# Tuning a minibinder against Pseudomonas RecX

The target is the regulatory protein RecX from Pseudomonas.

Target sequence: MRLKAKKLKDRAGLEGYALWMLAQRDMTRHLVKQKLEGYAQDRGDIEPVLERMEVLGYLDDRRFTEVYVRSCRDNRGYGPTKIRMKLKEKGVPNNLIQEFLDEKDECWAQKARELRERRFGEAPVDMVEKNRQMSFLARRGYSFDQIKQSFLAAEDHLA

Starting minibinder: KFTPAELVRNMTPEERVFFPIVLEDVVEQVQEIAKEVIEDADDETEEEVKEKIKKRSEKRTKRILESFIEKLERAIEARKRQ

Predicted complex (target, then binder):
Amino acid sequence: MRLKAKKLKDRAGLEGYALWMLAQRDMTRHLVKQKLEGYAQDRGDIEPVLERMEVLGYLDDRRFTEVYVRSCRDNRGYGPTKIRMKLKEKGVPNNLIQEFLDEKDECWAQKARELRERRFGEAPVDMVEKNRQMSFLARRGYSFDQIKQSFLAAEDHLA
Amino acid sequence: KFTPAELVRNMTPEERVFFPIVLEDVVEQVQEIAKEVIEDADDETEEEVKEKIKKRSEKRTKRILESFIEKLERAIEARKRQ
């Protein structure tokens, strides 16, 4: 159970909170709205504050999505299935997800291979180990086809 | 820069309301870090997972609190200039 300290009594206070959050990190409209709902004395202040943050450019779901996809793919090693789920949890509209997350891009097999090699180092010595490595990649959000291709590229070089 | 005593002395009532809200944000961010580290764990030990959560949580907590302190210091300086 979360303890609330106090409600923010006017629009200026609520706007100050939104600005402070957005100065620290990029956030989706949905997540900021949820935070404002937690502290707003007058819920009628929430939409004007959100609209103001959008007009000023501090709140931008399109920018958030582009940066988030890139970060998850390149820095965190996430596959497209996991990235899509994370974006949905953050309230990103499906049309934006589809615009920035091309799950059919051939790069995903390469990303899966890079993650596999970084995590395990060595090609699997038997089917038990191969299944273990495949399960890891599946948990990180890669599709079966992407995982299969990640092993085919390595086998091509070994053959 | 201000000492902690100077910050407390110069905070407005509204700024004093913000501080508990900042602390609640810290708690929420730490909870999200823990969720992500646990979700992404592979064959790490319980001790390794706990240490990763601790390191990331401490870094995030420092960043959030420093951001609040910087905002507070700027507001106090601006008020002194009118």
């Amino acid at each position: 159970m979360r303890l609330k300290a106090k409600k923010l009594k006017d629009r200026a206070g609520l706007e100050g909170y939104a600005l402070w959050m957005l100065a620290q990190r990029d956030m989706t409209r949905h997540l900021v709205k949820q935070k404002l709902e937690g502290y707003a004395q007058d819920r009628g202040d929430i939409e004007p504050v959100l609209e103001r943050m959008e007009v000023l450019g501090y709140l931008d779901d399109r920018r958030f999505t582009e940066v988030y996809v890139r970060s998850c793919r390149d820095n965190r090693g996430y596959g497209p299935t996991k990235i899509r789920m994370k974006l949905k949890e953050k309230g990103v509209p499906n049309n934006l997800i589809q615009e920035f997350l091309d799950e059919k891009d051939e790069c995903w097999a390469q990303k899966a291979r890079e993650l596999r090699e970084r995590r395990f180092g060595e090609a699997p010595v038997d089917m038990v180990e191969k299944n273990r490595q495949m399960s890891f990649l599946a948990r990180r959000g890669y599709s079966f086809d992407q995982i299969k291709q990640s092993f085919l590229a390595a086998e091509d070089h070994l053959a | 820069k201000f000492t902690p005593a100077e910050l407390v002395r110069n905070m407005t009532p509204e700024e004093r309301v913000f501080f508990p809200i900042v602390l609640e944000d810290v708690v929420e961010q730490v909870q999200e870090i823990a969720k992500e580290v646990i979700e992404d764990a592979d064959d790490e030990t319980e001790e390794e997972v706990k240490e990763k959560i601790k390191k990331r949580s401490e870094k995030r907590t420092k960043r959030i609190l420093e951001s609040f302190i910087e905002k507070l210091e700027r507001a106090i300086e601006a008020r002194k200039r009118q």

The structures here, and the direction of every change in binding, come from computation and have not been confirmed by measurement.

## Helix 2 and the loop that follows

The first mutant is p.Glu24His, and its predicted effect on binding is neutral. In the starting design, binder Glu24 on helix 2 forms a salt bridge with target Arg2 and a hydrogen bond with target Tyr39. Histidine gives up the salt bridge, keeps the hydrogen bond and leans against target Leu3, which suggests the charge is dispensable. The starting design remains the parent, the best design so far and the base for the next mutant.

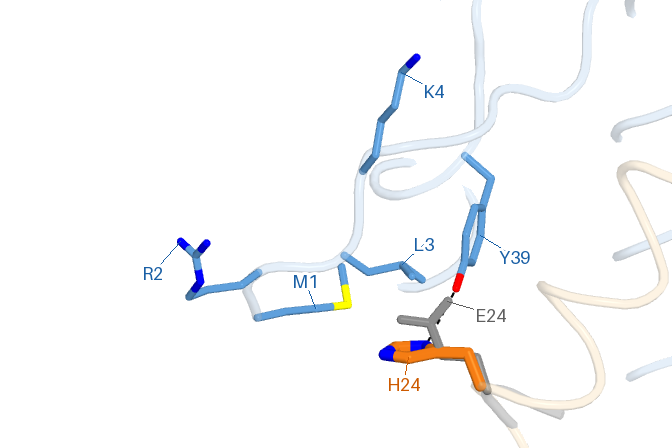
Binder edit p.Glu24His near target Arg2, Leu3 and Tyr39, with the old side chain in gray, the new one in orange and target residues in blue. Each close-up shows one of several predicted models, with close polar atoms joined by dashes; a bond that most other predictions lack is treated as absent in the text.

Relative to the parent, a mutant combining p.Glu14Arg, p.Glu39Ser, p.Asp40Ala and p.Asp43Glu is predicted to bind far worse. Arg14 turns a like-charge encounter with target Asp10 into a salt bridge, and Glu43 in the loop keeps the links to target Arg119 and Arg132. The losses come at the end of helix 2. Ser39 gives up the salt bridge to target Lys86, while Ala40 loses target Tyr78 and Lys82, keeping only a backbone hydrogen bond to target Arg140. Removing acids from this basic patch is a plausible cause, though no edit is isolated. The parent stays.

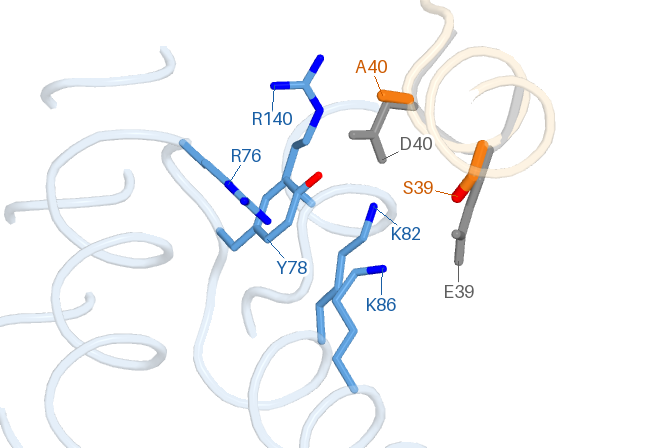
Edits p.Asp40Ala and p.Glu39Ser with target Arg76, Tyr78, Lys82, Lys86 and Arg140.

Let's talk about p.Asp25Leu. It is predicted to hurt binding badly. Binder Asp25, midway along helix 2, rests against target Trp20 and forms salt bridges with target Arg25 and Lys35. Leucine still touches the tryptophan but offers nothing to the positive charges. Since this edit comes alone, it is good evidence that the position needs an acid despite its aromatic neighbor. The edit is dropped.

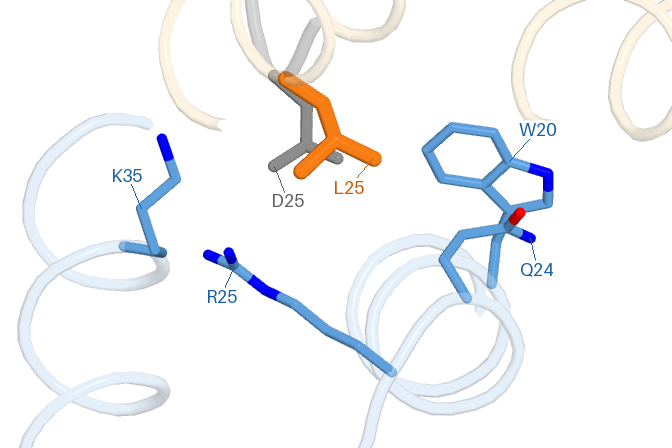
Edit p.Asp25Leu with target Trp20, Gln24, Arg25 and Lys35.

Next come p.Asp25Glu, p.Glu36Asp, p.Arg63Gln and p.Lys71His together, with a favorable predicted effect. Glu25 keeps the aspartate's contacts and, with its longer reach, adds a hydrogen bond to target Gln24. Binder residue 36 switches its salt bridge from target Arg76 to Lys86. On helix 3, position 63 stays clear of the target, and His71 only grazes target Trp20, where lysine made firmer contact.

Elsewhere, binder Gln29 gains a hydrogen bond to target Gln24, and binder Glu32 pairs with target Arg25. A richer polar network may explain the gain, as may the removal of positive charge from a binder facing a basic surface. The credit belongs to the whole set, which becomes the parent.

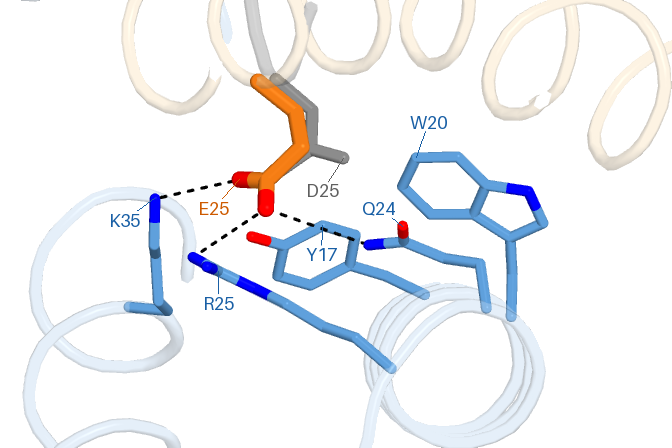
Edit p.Asp25Glu with target Tyr17, Trp20, Gln24, Arg25 and Lys35.

Compared with this new parent, p.Asp42Leu is expected to bind about the same. Binder Asp42, in the loop, lies against target Arg119 and Phe136 and pairs with the arginine's charge. Leucine trades that salt bridge for a backbone hydrogen bond and extends its contact to target Leu115 and Arg118. Meanwhile, binder Asp36, Asp40 and Asp43 lose salt bridges. Added nonpolar contact seems to offset the lost charge pairing, and Asp42 stays.

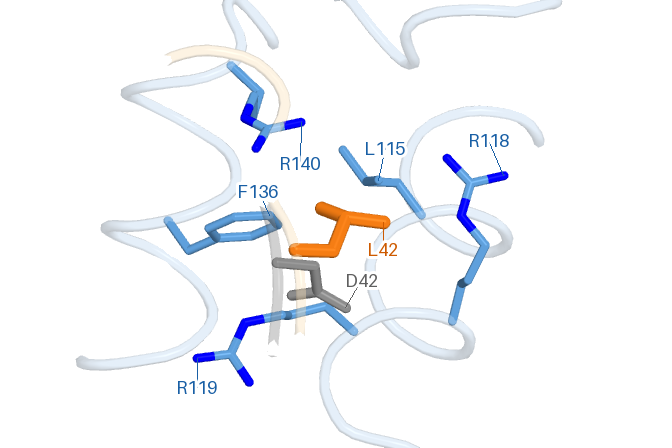
Edit p.Asp42Leu with target Leu115, Arg118, Arg119, Phe136 and Arg140, the old binder overlaid on the new pose.

## Along helix 2 and out to the tip of helix 3

Consider p.Glu14Phe, p.Val22Ile, p.Gln29Asp and p.Lys35Arg as a group. They are expected to hurt binding severely. Phe14 removes the acid near target Asp10 and touches target Gly13. Ile22 meets target Trp20 just as valine does, and binder position 35 goes from brushing target Glu89 to no lasting contact.

Asp29 exchanges a hydrogen bond to target Gln24 for a salt bridge with target Arg25. Binder Glu32 loses that arginine and pairs with target Lys90, while binder Arg60 loses its hydrogen bonds to target Gln24. This disturbed network could be the cost, but the edits can't be judged separately. None is kept.

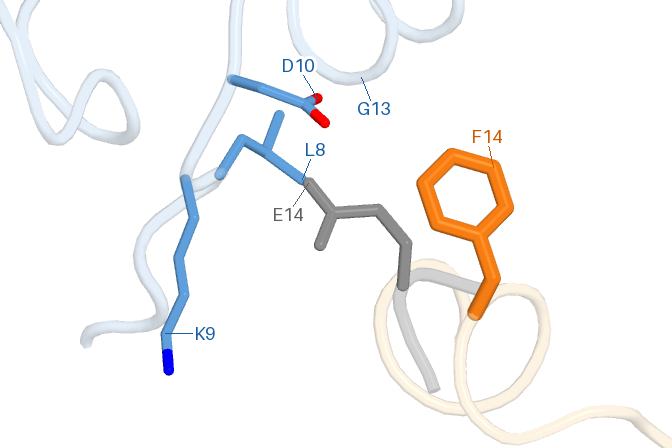
Edit p.Glu14Phe with target Leu8, Lys9, Asp10 and Gly13.

For p.Ala78Glu, the computed effect is neutral. This position lies near the end of binder helix 3, and neither side chain engages the target. Extra negative charge this far from the interface appears to buy nothing, so the parent is unchanged.

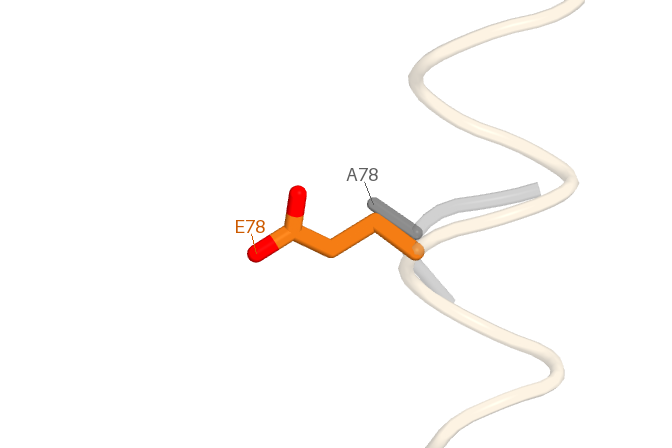
Edit p.Ala78Glu, with no target residue near enough to be drawn.

Relative to the parent, p.Glu14Asn is predicted to bind about the same. Binder Glu14, at the start of helix 2, sits near the like charge of target Asp10. The neutral asparagine forms a hydrogen bond with that aspartate instead. The chemistry looks friendlier, but the contacts don't explain why no gain follows. Glu14 stays.

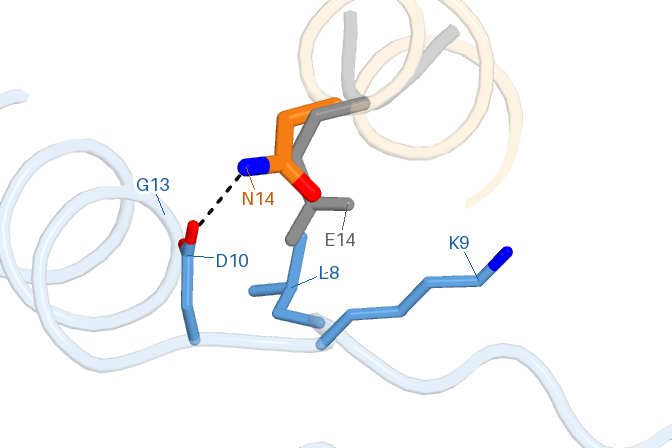
Edit p.Glu14Asn with target Leu8, Lys9, Asp10 and Gly13.

Take p.Val17Thr, a helical turn further along. It is predicted to leave binding essentially unchanged. Binder Val17 only skims target Lys7 and Leu8, and the similarly shaped but more polar threonine makes no persistent contact. There seems to be little to lose here in this parent, which keeps its valine.

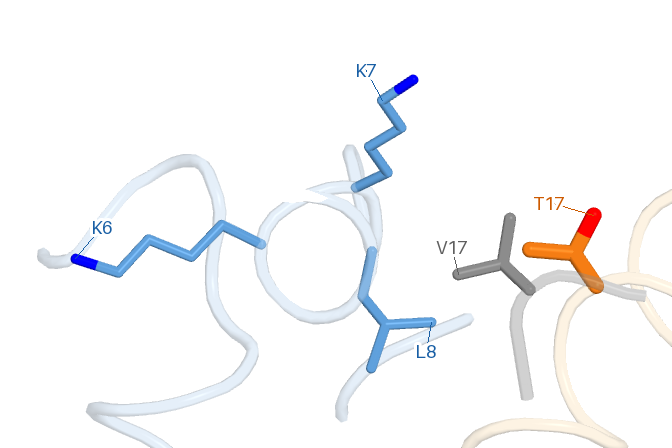
Edit p.Val17Thr with target Lys6, Lys7 and Leu8.

The modelled effect of p.Glu39Asp is neutral. Binder Glu39 forms salt bridges with target Lys82 and Lys86, whereas the shorter aspartate only just reaches Lys82. Elsewhere, binder Ile21 picks up a contact with target Lys6. Those salt bridges seem less important than they look, at least while the negative charge remains nearby. The edit is not carried forward.

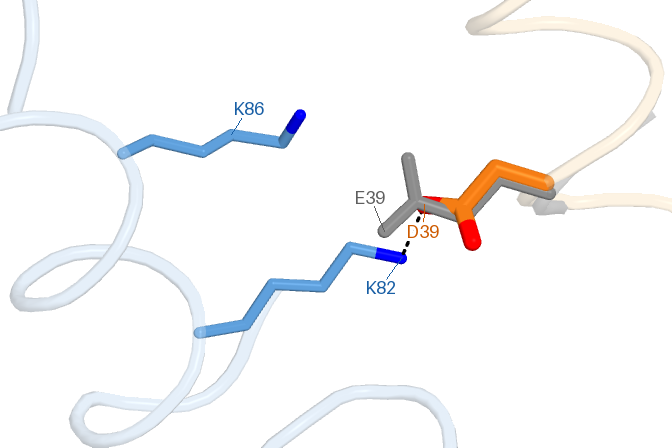
Edit p.Glu39Asp with target Lys82 and Lys86.

## The face around target Tyr17 and Trp20

Set against the parent, p.Phe18Leu is predicted to bind better. Binder Phe18 on helix 2 lies across target Gly16, Tyr17 and Trp20. The smaller leucine keeps Tyr17 and meets target Leu8 instead of the others. Its neighbors settle in too, binder Val17 against target Leu8 and binder His71 against target Gly16. The likely reading is that the ring crowds this spot, and that leucine lets the surrounding surfaces fit more closely. This mutant becomes the parent.

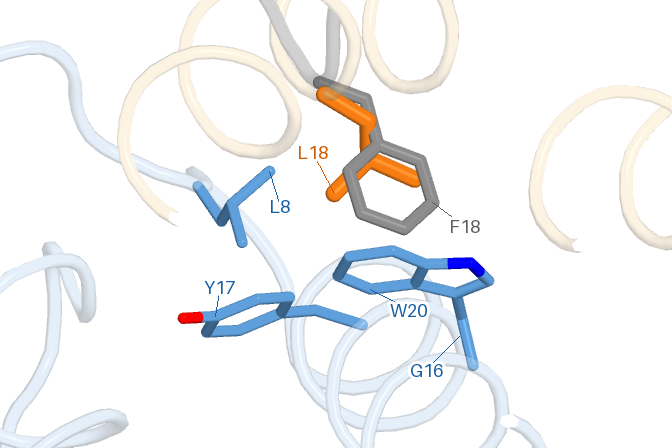
Edit p.Phe18Leu with target Leu8, Gly16, Tyr17 and Trp20.

Now for p.Pro20Asn, p.Glu25Pro, p.Lys35Arg and p.Ile64Val. Together they are predicted to hurt binding greatly, and the complex can't be modelled reliably enough to read new contacts. In the parent, binder Pro20 touches target Lys6, binder Lys35 brushes target Glu89, and binder Ile64 rests on target Trp20. Binder Glu25 also meets Trp20 while pairing with target Arg25 and Lys35. Proline at 25 is the natural suspect, since it removes that acid and can disrupt a helix, but this mutant can't prove it. All these edits are dropped.

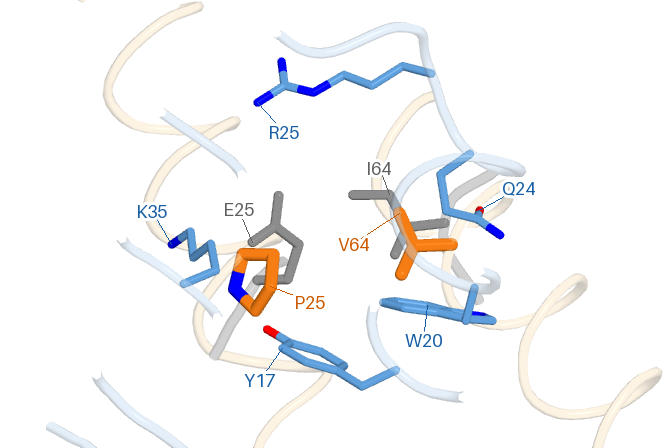
Edits p.Glu25Pro and p.Ile64Val with target Tyr17, Trp20, Gln24, Arg25 and Lys35.

## The loop and the hydrophobic face

With p.Asp43Ser, the predicted effect is neutral. Binder Asp43 forms salt bridges with target Arg119 and Arg132, while serine makes only glancing contact with Arg119. Next door, binder Asp42 switches from target Arg139 to Arg140, and binder Asp40 lets go of target Lys82. With so many arginines nearby, the loop may simply have several comparable ways to sit. The parent stays.

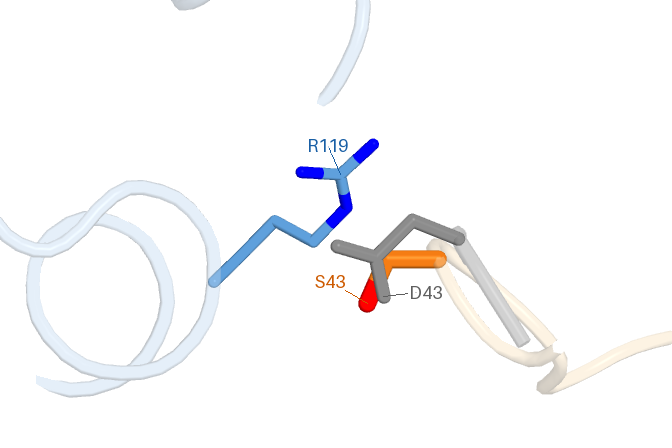
Edit p.Asp43Ser with target Arg119, the old binder overlaid on the new pose.

Relative to the parent, the combination of p.Leu18Val, p.Lys35Leu, p.Asp43Gly and p.Phe68Leu is expected to bind much worse. Val18 loses target Tyr17 and scarcely reaches target Leu8. On helix 3, Leu68 retains little of the phenylalanine's contact with target Trp20. Leu35 gives up only a faint contact with target Glu89, and Gly43 sheds the same salt bridges that serine does.

Because Ser43 is tolerated, the thinner hydrophobic face is the more tempting explanation, although glycine could also loosen the loop. Nothing from this mutant is kept.

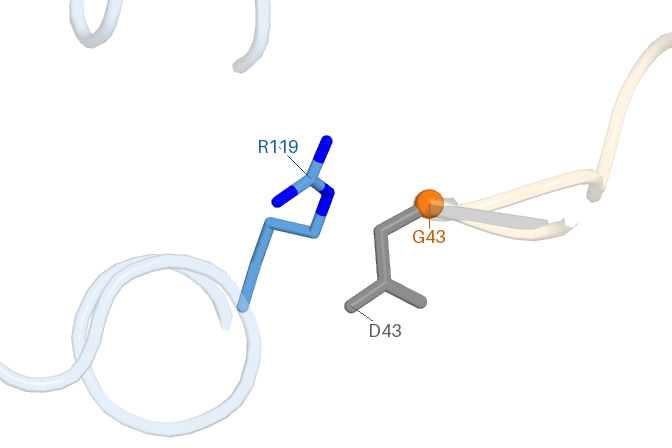
Edit p.Asp43Gly with target Arg119, the old binder overlaid on the new pose.

## Around target residues 8 to 20

Let's look at p.His71Pro. It is expected to hurt binding. Binder His71 on helix 3 covers target Gly16 and Trp20, and proline holds on to neither. The effects spread to helix 2, where binder Glu14 loses target Leu8 and the backbone of target Lys9, and binder Pro20 loses target Lys6. Proline probably both removes a useful surface and distorts the helix. His71 stays.

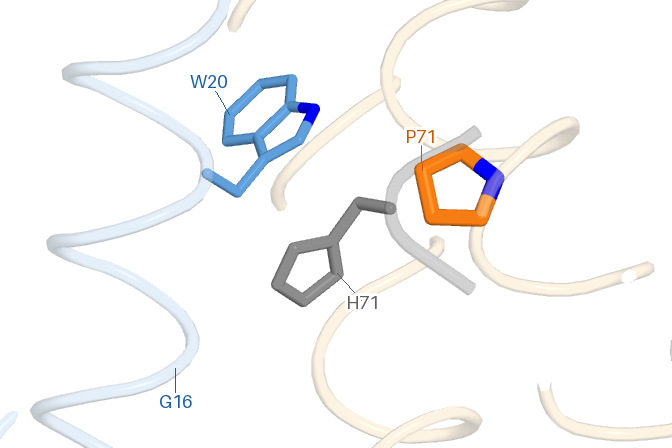
Edit p.His71Pro with target Gly16 and Trp20.

The edit p.Glu14Asn returns, now on the parent carrying Leu18, and its predicted effect is favorable. In this parent, binder Glu14 touches target Leu8 and forms a hydrogen bond with the backbone of target Lys9, but still sits near target Asp10. Asparagine keeps those contacts, adds target Gly13, and replaces the repulsion with a hydrogen bond to Asp10. Binder Leu18 does lose its contact with target Leu8.

The only sequence difference from the earlier attempt is p.Phe18Leu, which may seat position 14 closely enough for its chemistry to matter. An edit that is neutral in one parent can be worth retrying once a neighbor changes. This one is kept.

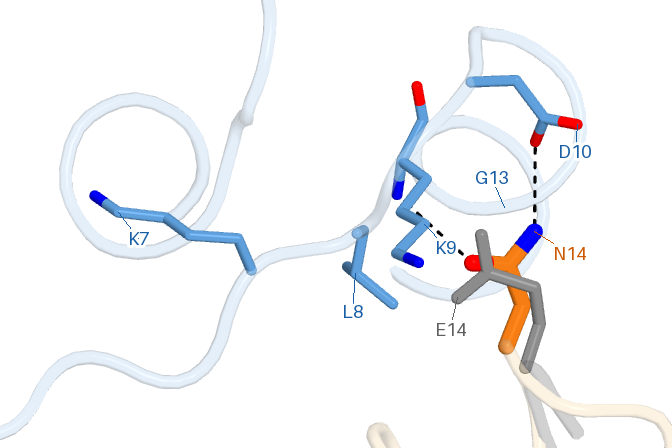
Edit p.Glu14Asn with target Lys7, Leu8, Lys9, Asp10 and Gly13.

## What RecX wants from a binder

That last mutant is the best design overall. It carries p.Glu14Asn, p.Phe18Leu, p.Asp25Glu, p.Glu36Asp, p.Arg63Gln and p.Lys71His. It is predicted to bind far better than the starting design, and its interface is modelled with confidence.

Final minibinder: KFTPAELVRNMTPNERVLFPIVLEEVVEQVQEIAKDVIEDADDETEEEVKEKIKKRSEKRTKQILESFIEHLERAIEARKRQ

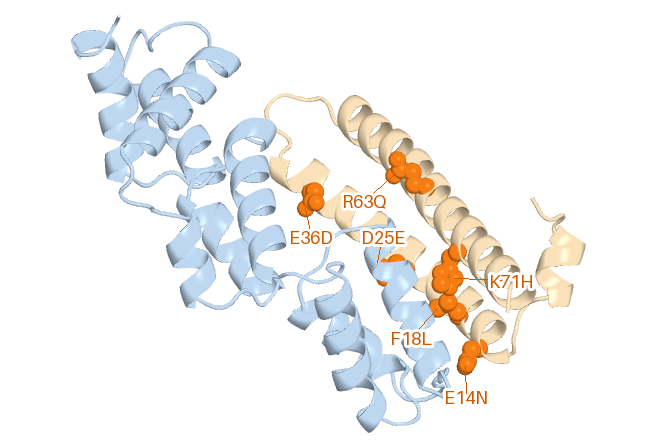
The whole final complex, with the target in pale blue, the binder in pale orange and side chains that differ from the start as orange spheres.

The predictions favor a well-fitted hydrophobic face. Binder Val22, Ile64, Phe68 and His71 gather around target Trp20, while binder Leu18 and Ile21 cover target Tyr17. Leucine is preferred to phenylalanine at binder position 18, and with it in place, neutral asparagine at 14 suits target Asp10 better than glutamate does.

They also favor an acid at binder position 25, facing target Lys35 and Arg25. Beside it, binder Gln29, Glu32 and Arg60 form a polar network with target Gln24 and Arg25 that looks worth preserving. Binder Asp40, against target Tyr78 and Lys82, may be another anchor, though it is never edited alone. Binder positions 17, 24, 39, 42, 43 and 78 each tolerate the single edit tried there.

The clearest things to avoid, by these predictions, are leucine in place of the acid at 25 and proline at 71. Mutants with several edits add more tentative warnings against proline at 25, removing the acids at 39 and 40 together, and shrinking positions 18 and 68 to valine and leucine.